# Editing a nanobody against a carrier domain-containing protein

A surface that mixes nonpolar side chains with carboxylates poses a chemical problem: the first favor burial, while the second are costly to remove from water. This largely helical site, on a carrier domain-containing protein from Streptomycetaceae, has both. All structures and outcomes here are model predictions, and none is an experimental measurement.

Target sequence: MSVAFNLLMQILMETFGLPKRNLHPDATFAELEMDSLSLTELSVLIEEHTGLQMSPFRVKITLTEAADLVDDAADEYLDRMAAAEQEQQRVATARARA

Starting nanobody: QVQLVESGGGLVQPGGSLRLSCVASGFTSFLFAVSDMGWFRQAPGKEREGLSRIAGGSSGTTSYSDSVKGRFTISRDNAKNTVYLQMNSLKPEDTAVYYCARASGPGLGVDGFNYWGQGTQVTVSS

In silico complex, binder last:
């Protein structure tokens, strides 16, 4: 199980009080009876734990799909941080040579 | 503010051992834990060479280049945002600057890594 999936499990159990037996990879948020307000709160909690700003999940996606979206957001965030660092180094090198 | 900082380099005799550390400063624990990490080296006048990779997530799968397989061991401690390289049976040809890096793609090639530390010098000489 991925780090993101384990984080989702933790939040759903600890904050939303969902029983562990309901939290399997193929469960959807609709099947867990979560609504748009609950999913908005989940996105805030994910941001608190990860630093990632995420759109609220749709009710029809599975826990596995949600975990994949968190992993994708992490990769995208770190790729942007790397690109910003490379641009700063390029600018600093250009200034030193001018 | 996000940076990779290597330490533990130095001078060692052939046949000796060193343990390198790389701290991922400014990463949240989650962002470090999901990141594949690797070790590279670059000797003077040579291209940067991939040595080892450790997967993020629960897998923790490791891979090694043929040049270091059996002598070097990569590991990580996610609680400390740190990746390690244990180097045993060191040879003069292991002399290089060693770099920690975060992967952006597959493999041990430089193109598969997009975030780099500043490096630590390892010198193997009698």
């Amino acid at each position: 199980m991925s780090v993101a999936f384990n984080l989702l499990m933790q939040i759903l159990m600890e904050t939303f009080g969902l029983p562990k037996r309901n939290l399997h990879p193929d469960a959807t948020f609709a099947e867990l009876e979560m609504d748009s307000l609950s999913l908005t709160e989940l996105s805030v909690l994910i941001e608190e734990h990860t630093g990632l700003q995420m759109s609220p999940f749709r009710v029809k996606i599975t826990l596995t799909e949600a975990a994949d979206l968190v992993d994708d957001a992490a990769d995208e965030y770190l790729d942007r941080m790397a690109a910003a660092e490379q641009e700063q180094q390029r600018v600093a090198t250009a200034r030193a040579r001018a | 503010q996000v940076q990779l900082v290597e330490s533990g380099g130095g001078l060692v005799q052939p046949g000796g051992s060193l343990r390198l550390s790389c701290v991922a400063s400014g990463f949240t624990s989650f962002l470090f834990a999901v990141s594949d990490m690797g070790w590279f080296r670059q000797a003077p006048g040579k291209e940067r060479e991939g040595l080892s990779r450790i997967a993020g997530g629960s897998s923790g799968t490791t891979s090694y280049s043929d040049s270091v397989k059996g002598r070097f061991t990569i590991s990580r401690d996610n609680a400390k945002n740190t990746v390690y390289l244990q180097m045993n049976s060191l040879k003069p040809e292991d002399t290089a600057v060693y770099y920690c890096a975060r992967a952006s793609g597959p493999g041990l090639g430089v193109d598969g890594f997009n975030y780099w530390g500043q490096g630590t010098q390892v010198t193997v000489s009698s």

Numbering is sequential along each chain and follows no antibody scheme. Initially, the binder's CDR1 sets F30 among target V3, A4, L7, T50 and V70, and L31 against target A74, Y77 and L78. In CDR3, R102 forms salt bridges with target D75 and D79. Each candidate applies its edits to the best binder so far, the incumbent, and is judged against it.

1. With F113→E and Y115→I in CDR3, predicted affinity increases greatly. Binder Y115 lies against target M81, A82 and E85, whereas I115 meets L78 and A82, plausibly a better nonpolar match. E113 replaces a ring lacking steady contacts but approaches the like-charged target D79, to which binder N114 loses its hydrogen bond. Both edits carry forward despite these apparent costs.

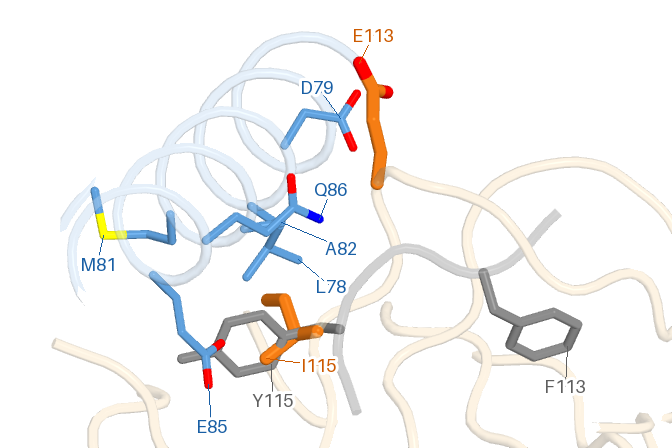
Y115→I and F113→E near target L78, D79 and A82, with old side chains gray, new ones orange and target residues blue. Here and below, any dashes link polar atoms that lie close in one sampled model; the text goes by what most predictions agree on, which may be fewer bonds.

2. The conservative CDR3 pair R102→K and I115→L is predicted to bind more weakly. Lysine keeps the charge and the contact with target L78 but loses both salt bridges, perhaps for want of arginine's reach and broad guanidinium group. L115 also trades target L78 for E85, so either edit could be responsible.

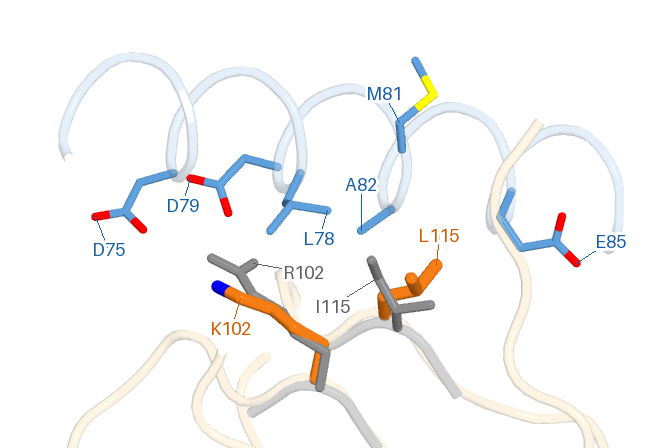
I115→L and R102→K beside target D75, L78, D79, A82 and E85.

3. Combining F30→N and S35→R in CDR1 is computed to be highly unfavorable. No reliable bound arrangement emerges, so the new contacts are unknown. A small polar amide seems ill suited to the nonpolar patch around target V3, L7 and V70, although arginine also adds bulk where serine only grazes target L78.

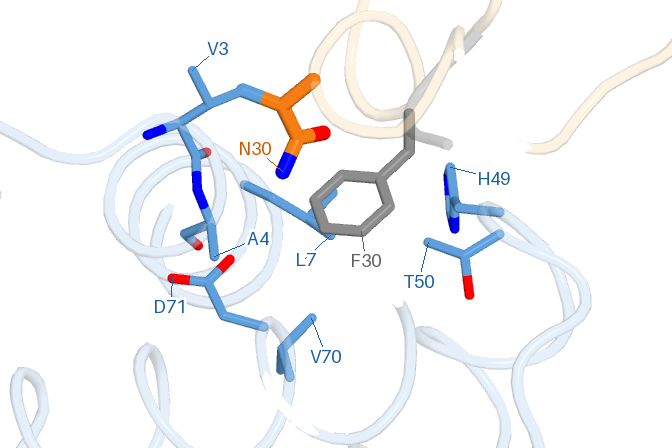
F30→N among target V3, A4, L7, T50 and V70.

4. A candidate carrying F30→I and L31→Y in CDR1 underperforms badly in silico and cannot be placed on the target with confidence. Isoleucine is nonpolar but lacks phenylalanine's flat ring, and tyrosine may crowd leucine's place beside target L52, A74 and Y77.

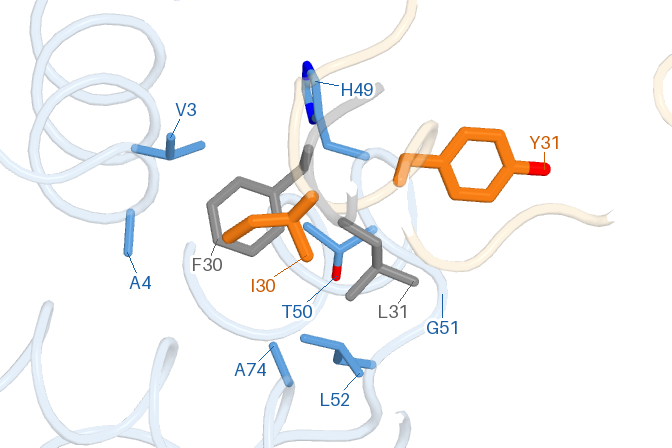
F30→I and L31→Y near target V3, T50, L52 and A74.

5. Predicted affinity falls sharply with F30→W in CDR1 and R102→W in CDR3. The binding geometry is again uncertain. An indole may be too large for the space F30 occupies, and at binder position 102 it cannot supply a charge for target D75 and D79.

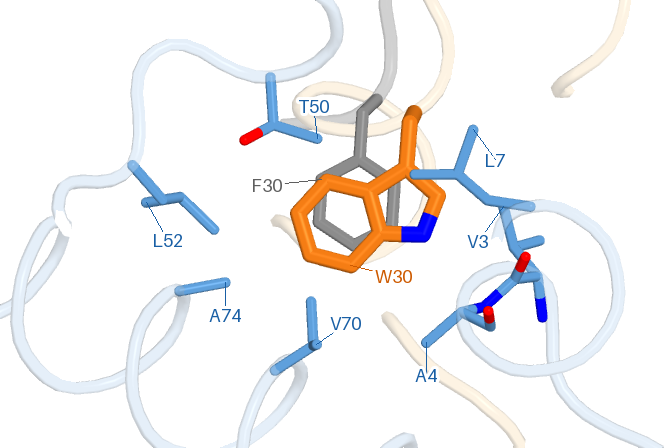
F30→W with target V3, L7, T50, V70 and A74.

6. The edits A33→V in CDR1 and S104→R in CDR3 improve the modelled interface. Valine rests against target V3, which alanine scarcely reaches. Where serine only brushes target D79, arginine forms salt bridges with both D75 and D79, joining binder R102 at the acidic pair. These gains apparently outweigh a lost hydrogen bond from binder S58 to the target M1 backbone, and this candidate becomes the incumbent.

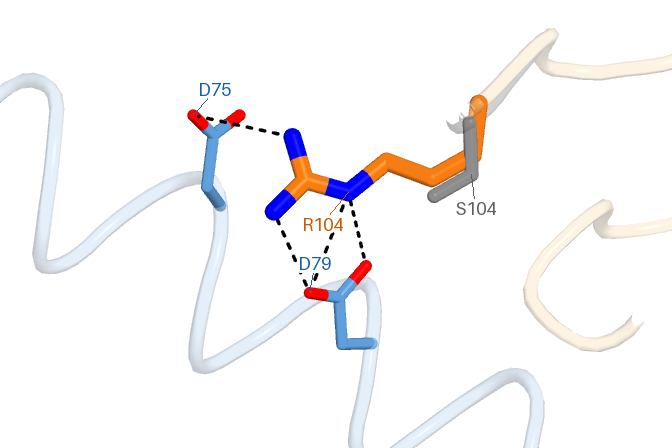
S104→R beside target D75 and D79.

7. With R102→E and G112→Q in CDR3, the nanobody is predicted to bind far more weakly. Glutamate forfeits the salt bridges to target D75 and D79 and hardly reaches L78, while binder R104 loses its packing against those aspartates. Q112 preserves a backbone hydrogen bond to target Q86, making the charge reversal the likelier, though unproven, cause.

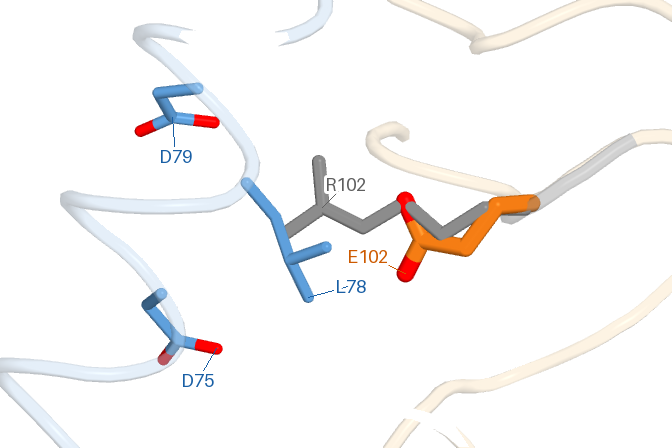
R102→E near target D75, L78 and D79.

8. Pairing S58→D in CDR2 with N114→H in CDR3 gives a candidate predicted to bind more tightly. Binder position 58 remains at the fringe of target M1 and V3. H114 takes over from binder G112 in making a backbone hydrogen bond to target Q86, and binder E113 no longer holds its charge close to target D79. Reduced repulsion may explain the gain, and both edits enter the incumbent.

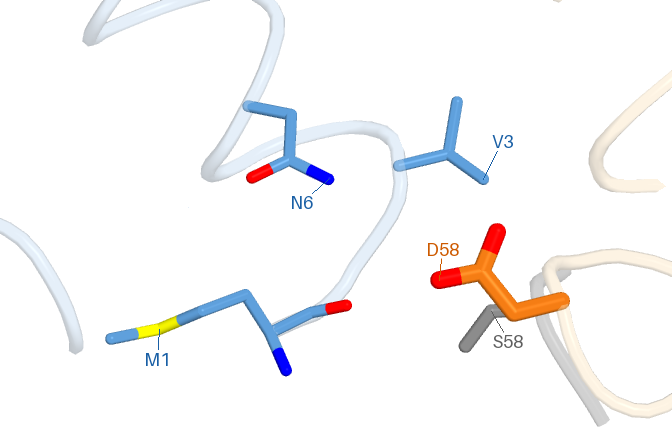
S58→D near target M1, V3 and N6.

9. After L31→F and V34→E in CDR1, the modelled interface deteriorates markedly. F31 keeps leucine's partners. E34 adds a hydrogen bond to the backbone of target V3 but brings its carboxylate near target D71, and binder T28 loses its hydrogen bond to the target T50 backbone. Repulsion and a disturbed loop fit are both plausible costs.

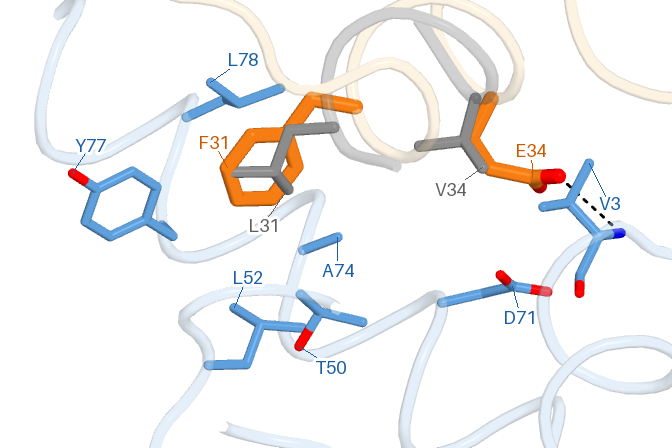
L31→F and V34→E among target V3, L52, D71, A74 and Y77.

10. The CDR3 edits R104→S and H114→Y are computed to be strongly unfavorable. Neither new side chain keeps a lasting contact, so the salt bridges from position 104 to target D75 and D79 vanish along with the hydrogen bond to target Q86. Their separate costs remain unresolved.

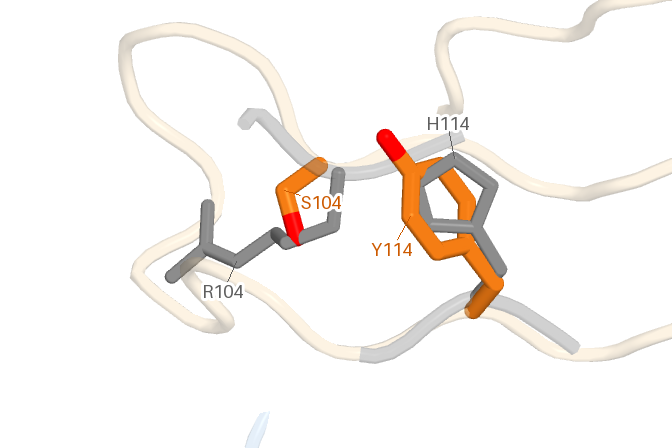
R104→S and H114→Y, with the old binder laid onto the new pose and no target residue close enough to draw.

11. Restoring the starting CDR3 residues through E113→F and I115→Y decreases predicted affinity. Tyrosine retains target L78 and A82 and adds M81, but phenylalanine gives up glutamate's contact with target D79. Binder R102 also loses its salt bridge to that aspartate, suggesting that edits can exact a cost elsewhere in the loop.

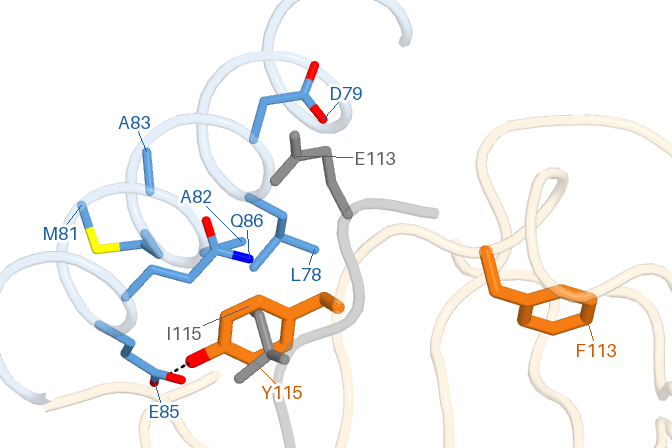
I115→Y and E113→F alongside target L78, D79, M81 and A82.

12. The candidate with V34→L in CDR1 and R102→M in CDR3 is predicted to bind much more weakly. Leucine still meets target V3, and methionine still meets target L78, but the salt bridges from position 102 disappear. Nonpolar contact alone seems a poor substitute for arginine, although the larger L34 may contribute.

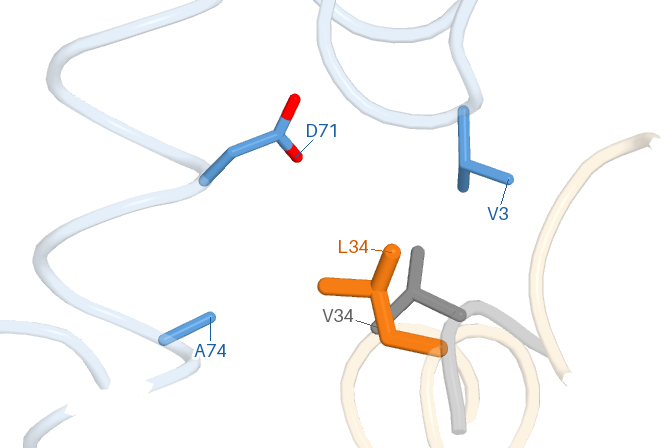
V34→L near target V3, D71 and A74.

13. Together, G57→L in CDR2 and E113→V in CDR3 lower predicted affinity steeply. Leucine gains fuller contact with target V3, but the short valine does not hold target D79. Binder L31, R104 and I115 lose packing against target L52, D79 and L78 respectively, which suggests a wider shift in fit.

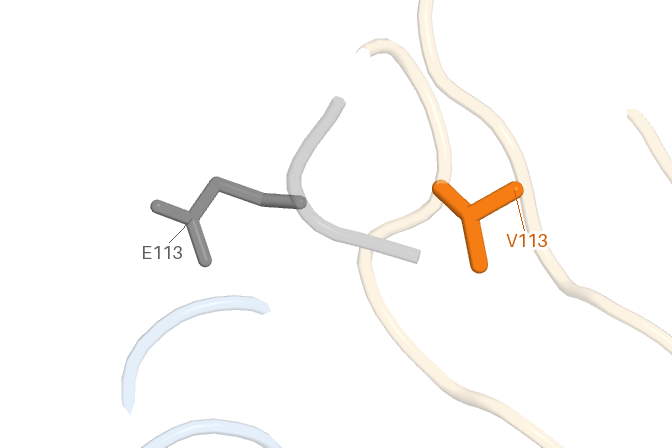
E113→V, with the old binder overlaid on the new pose and no target residue within drawing range.

14. Introducing F30→L in CDR1 and I115→F in CDR3 is computed to be very unfavorable, and leaves no trustworthy pose to inspect. Leucine may underfill the patch around target L7 and V70, while phenylalanine may be awkward in isoleucine's place beside target L78 and A82.

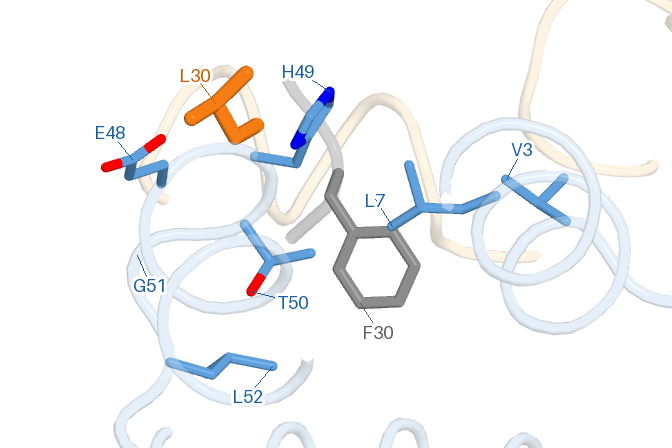
F30→L among target V3, L7, T50 and L52.

15. With V33→L in CDR1 and E113→L in CDR3, predicted affinity is essentially unchanged. L33 maintains contact with target V3, and L113 keeps target D79 while adding A83. Binder position 113 therefore appears not to need a negative charge. The incumbent stays.

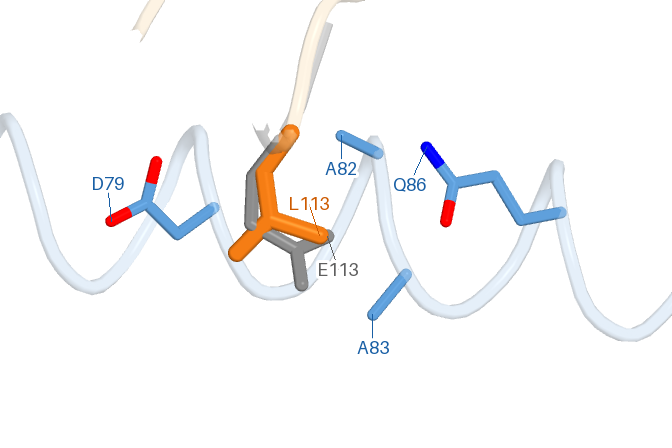
E113→L beside target D79, A82, A83 and Q86.

16. The combination of V33→Y in CDR1 and R104→Q in CDR3 underperforms by a wide margin in silico. Tyrosine still touches target V3, but neutral glutamine makes only glancing contact with target D79 and cannot replace arginine's salt bridges. As in candidate 10, lost charge pairing is a likely explanation.

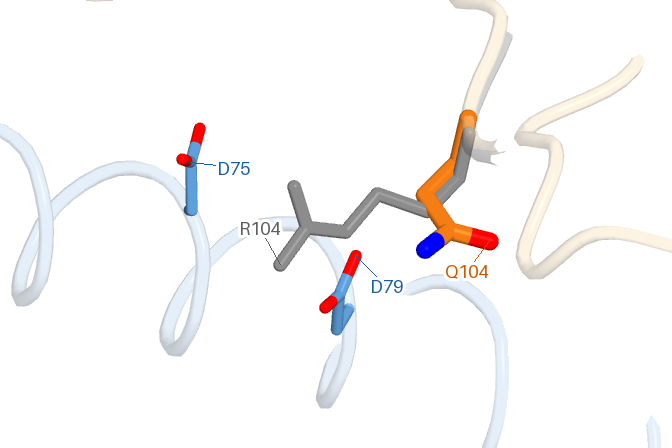
R104→Q with target D75 and D79.

17. Making S35→L in CDR1 and reverting D58→S in CDR2 weakens predicted binding. Leucine engages target L78 more fully than serine does, position 58 stays peripheral, and binder R104 loses packing against target D79. These contacts do not clearly explain the decline.

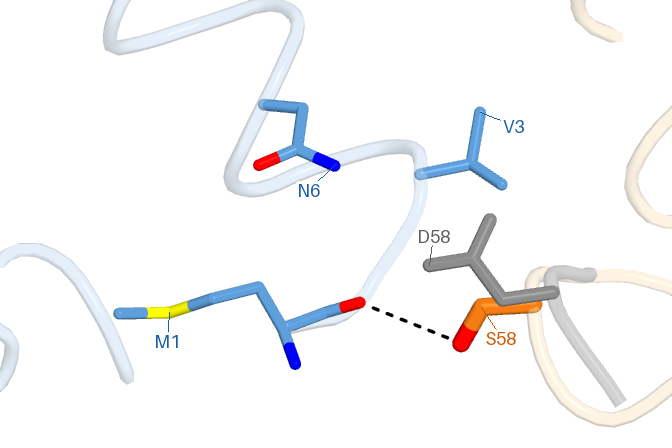
D58→S near target M1, V3 and N6.

18. With L31→F in CDR1 and I115→Y in CDR3, the modelled interface deteriorates severely, and no dependable pose remains. Both edits put rings where aliphatic side chains meet target L78. Each ring finds contacts in another candidate (9 and 11), so neither seems simply excluded by its size.

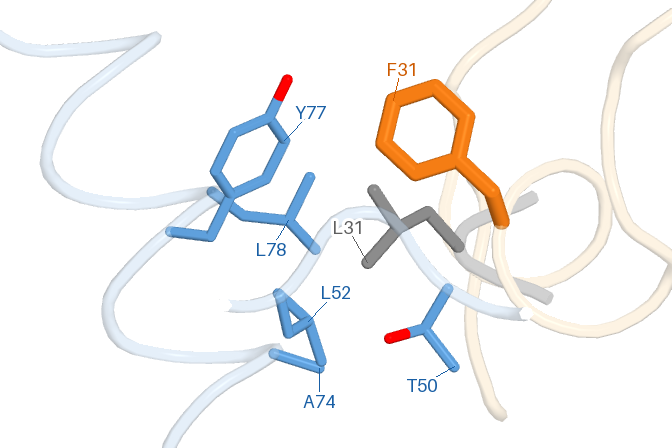
L31→F among target L52, A74, Y77 and L78.

19. A candidate bearing V33→L in CDR1 and E113→F in CDR3 underperforms in silico. L33 keeps target V3, but F113 has no stable partner, and binder T28 and F30 lose contact with target T50 and A4 respectively. Candidate 15 differs only in having leucine at 113 and matches the incumbent, which points to phenylalanine as the liability.

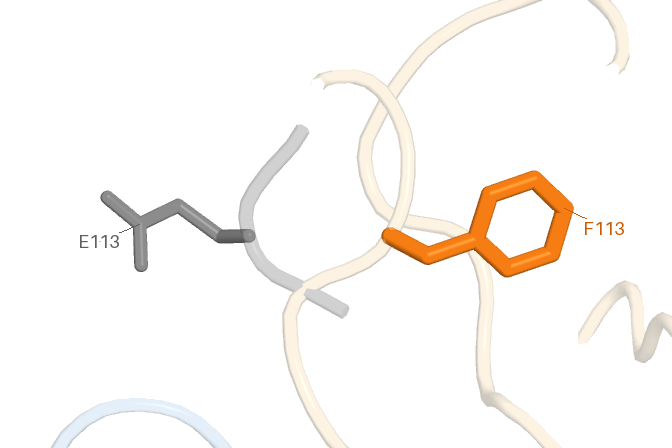
E113→F, with the old binder superimposed on the new pose and no target residue near enough to show.

The best design is candidate 8, which carries A33→V, S58→D, S104→R, F113→E, N114→H and Y115→I. It far outperforms the starting nanobody in silico, and its interface is modelled with confidence.

Final sequence: QVQLVESGGGLVQPGGSLRLSCVASGFTSFLFVVSDMGWFRQAPGKEREGLSRIAGGDSGTTSYSDSVKGRFTISRDNAKNTVYLQMNSLKPEDTAVYYCARARGPGLGVDGEHIWGQGTQVTVSS

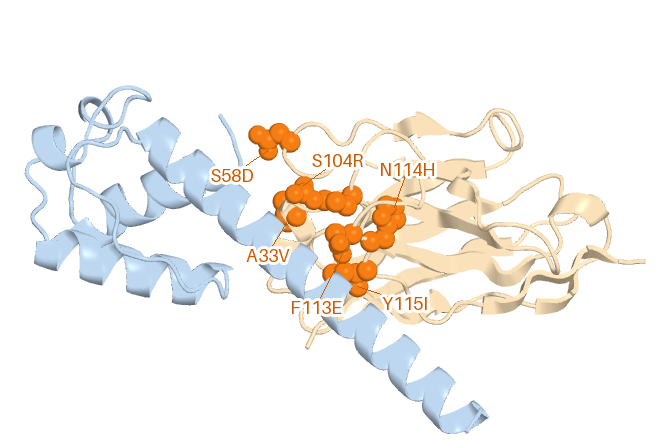
The final complex, with the target pale blue, the binder pale orange and side chains that differ from the start as orange spheres.

The predictions favor a binder that offers nonpolar side chains from CDR1 and positive charge from CDR3, although paired edits leave most individual preferences as inferences. In CDR1, they favor phenylalanine at 30 for the patch around target V3, L7 and V70, leucine at 31 for target L52, A74, Y77 and L78, and valine at 33 and 34 beside target V3, with leucine tolerated at 33. In CDR3, they favor arginines at both 102 and 104 to pair with target D75 and D79. These are supported by isoleucine at 115 against target L78 and A82, histidine at 114 near target Q86, and glutamate or leucine at 113.

The predictions argue against replacing binder F30 or either arginine, even conservatively, against aromatic rings at 31, 113 and 115, and against a carboxylate at 34, close to target D71.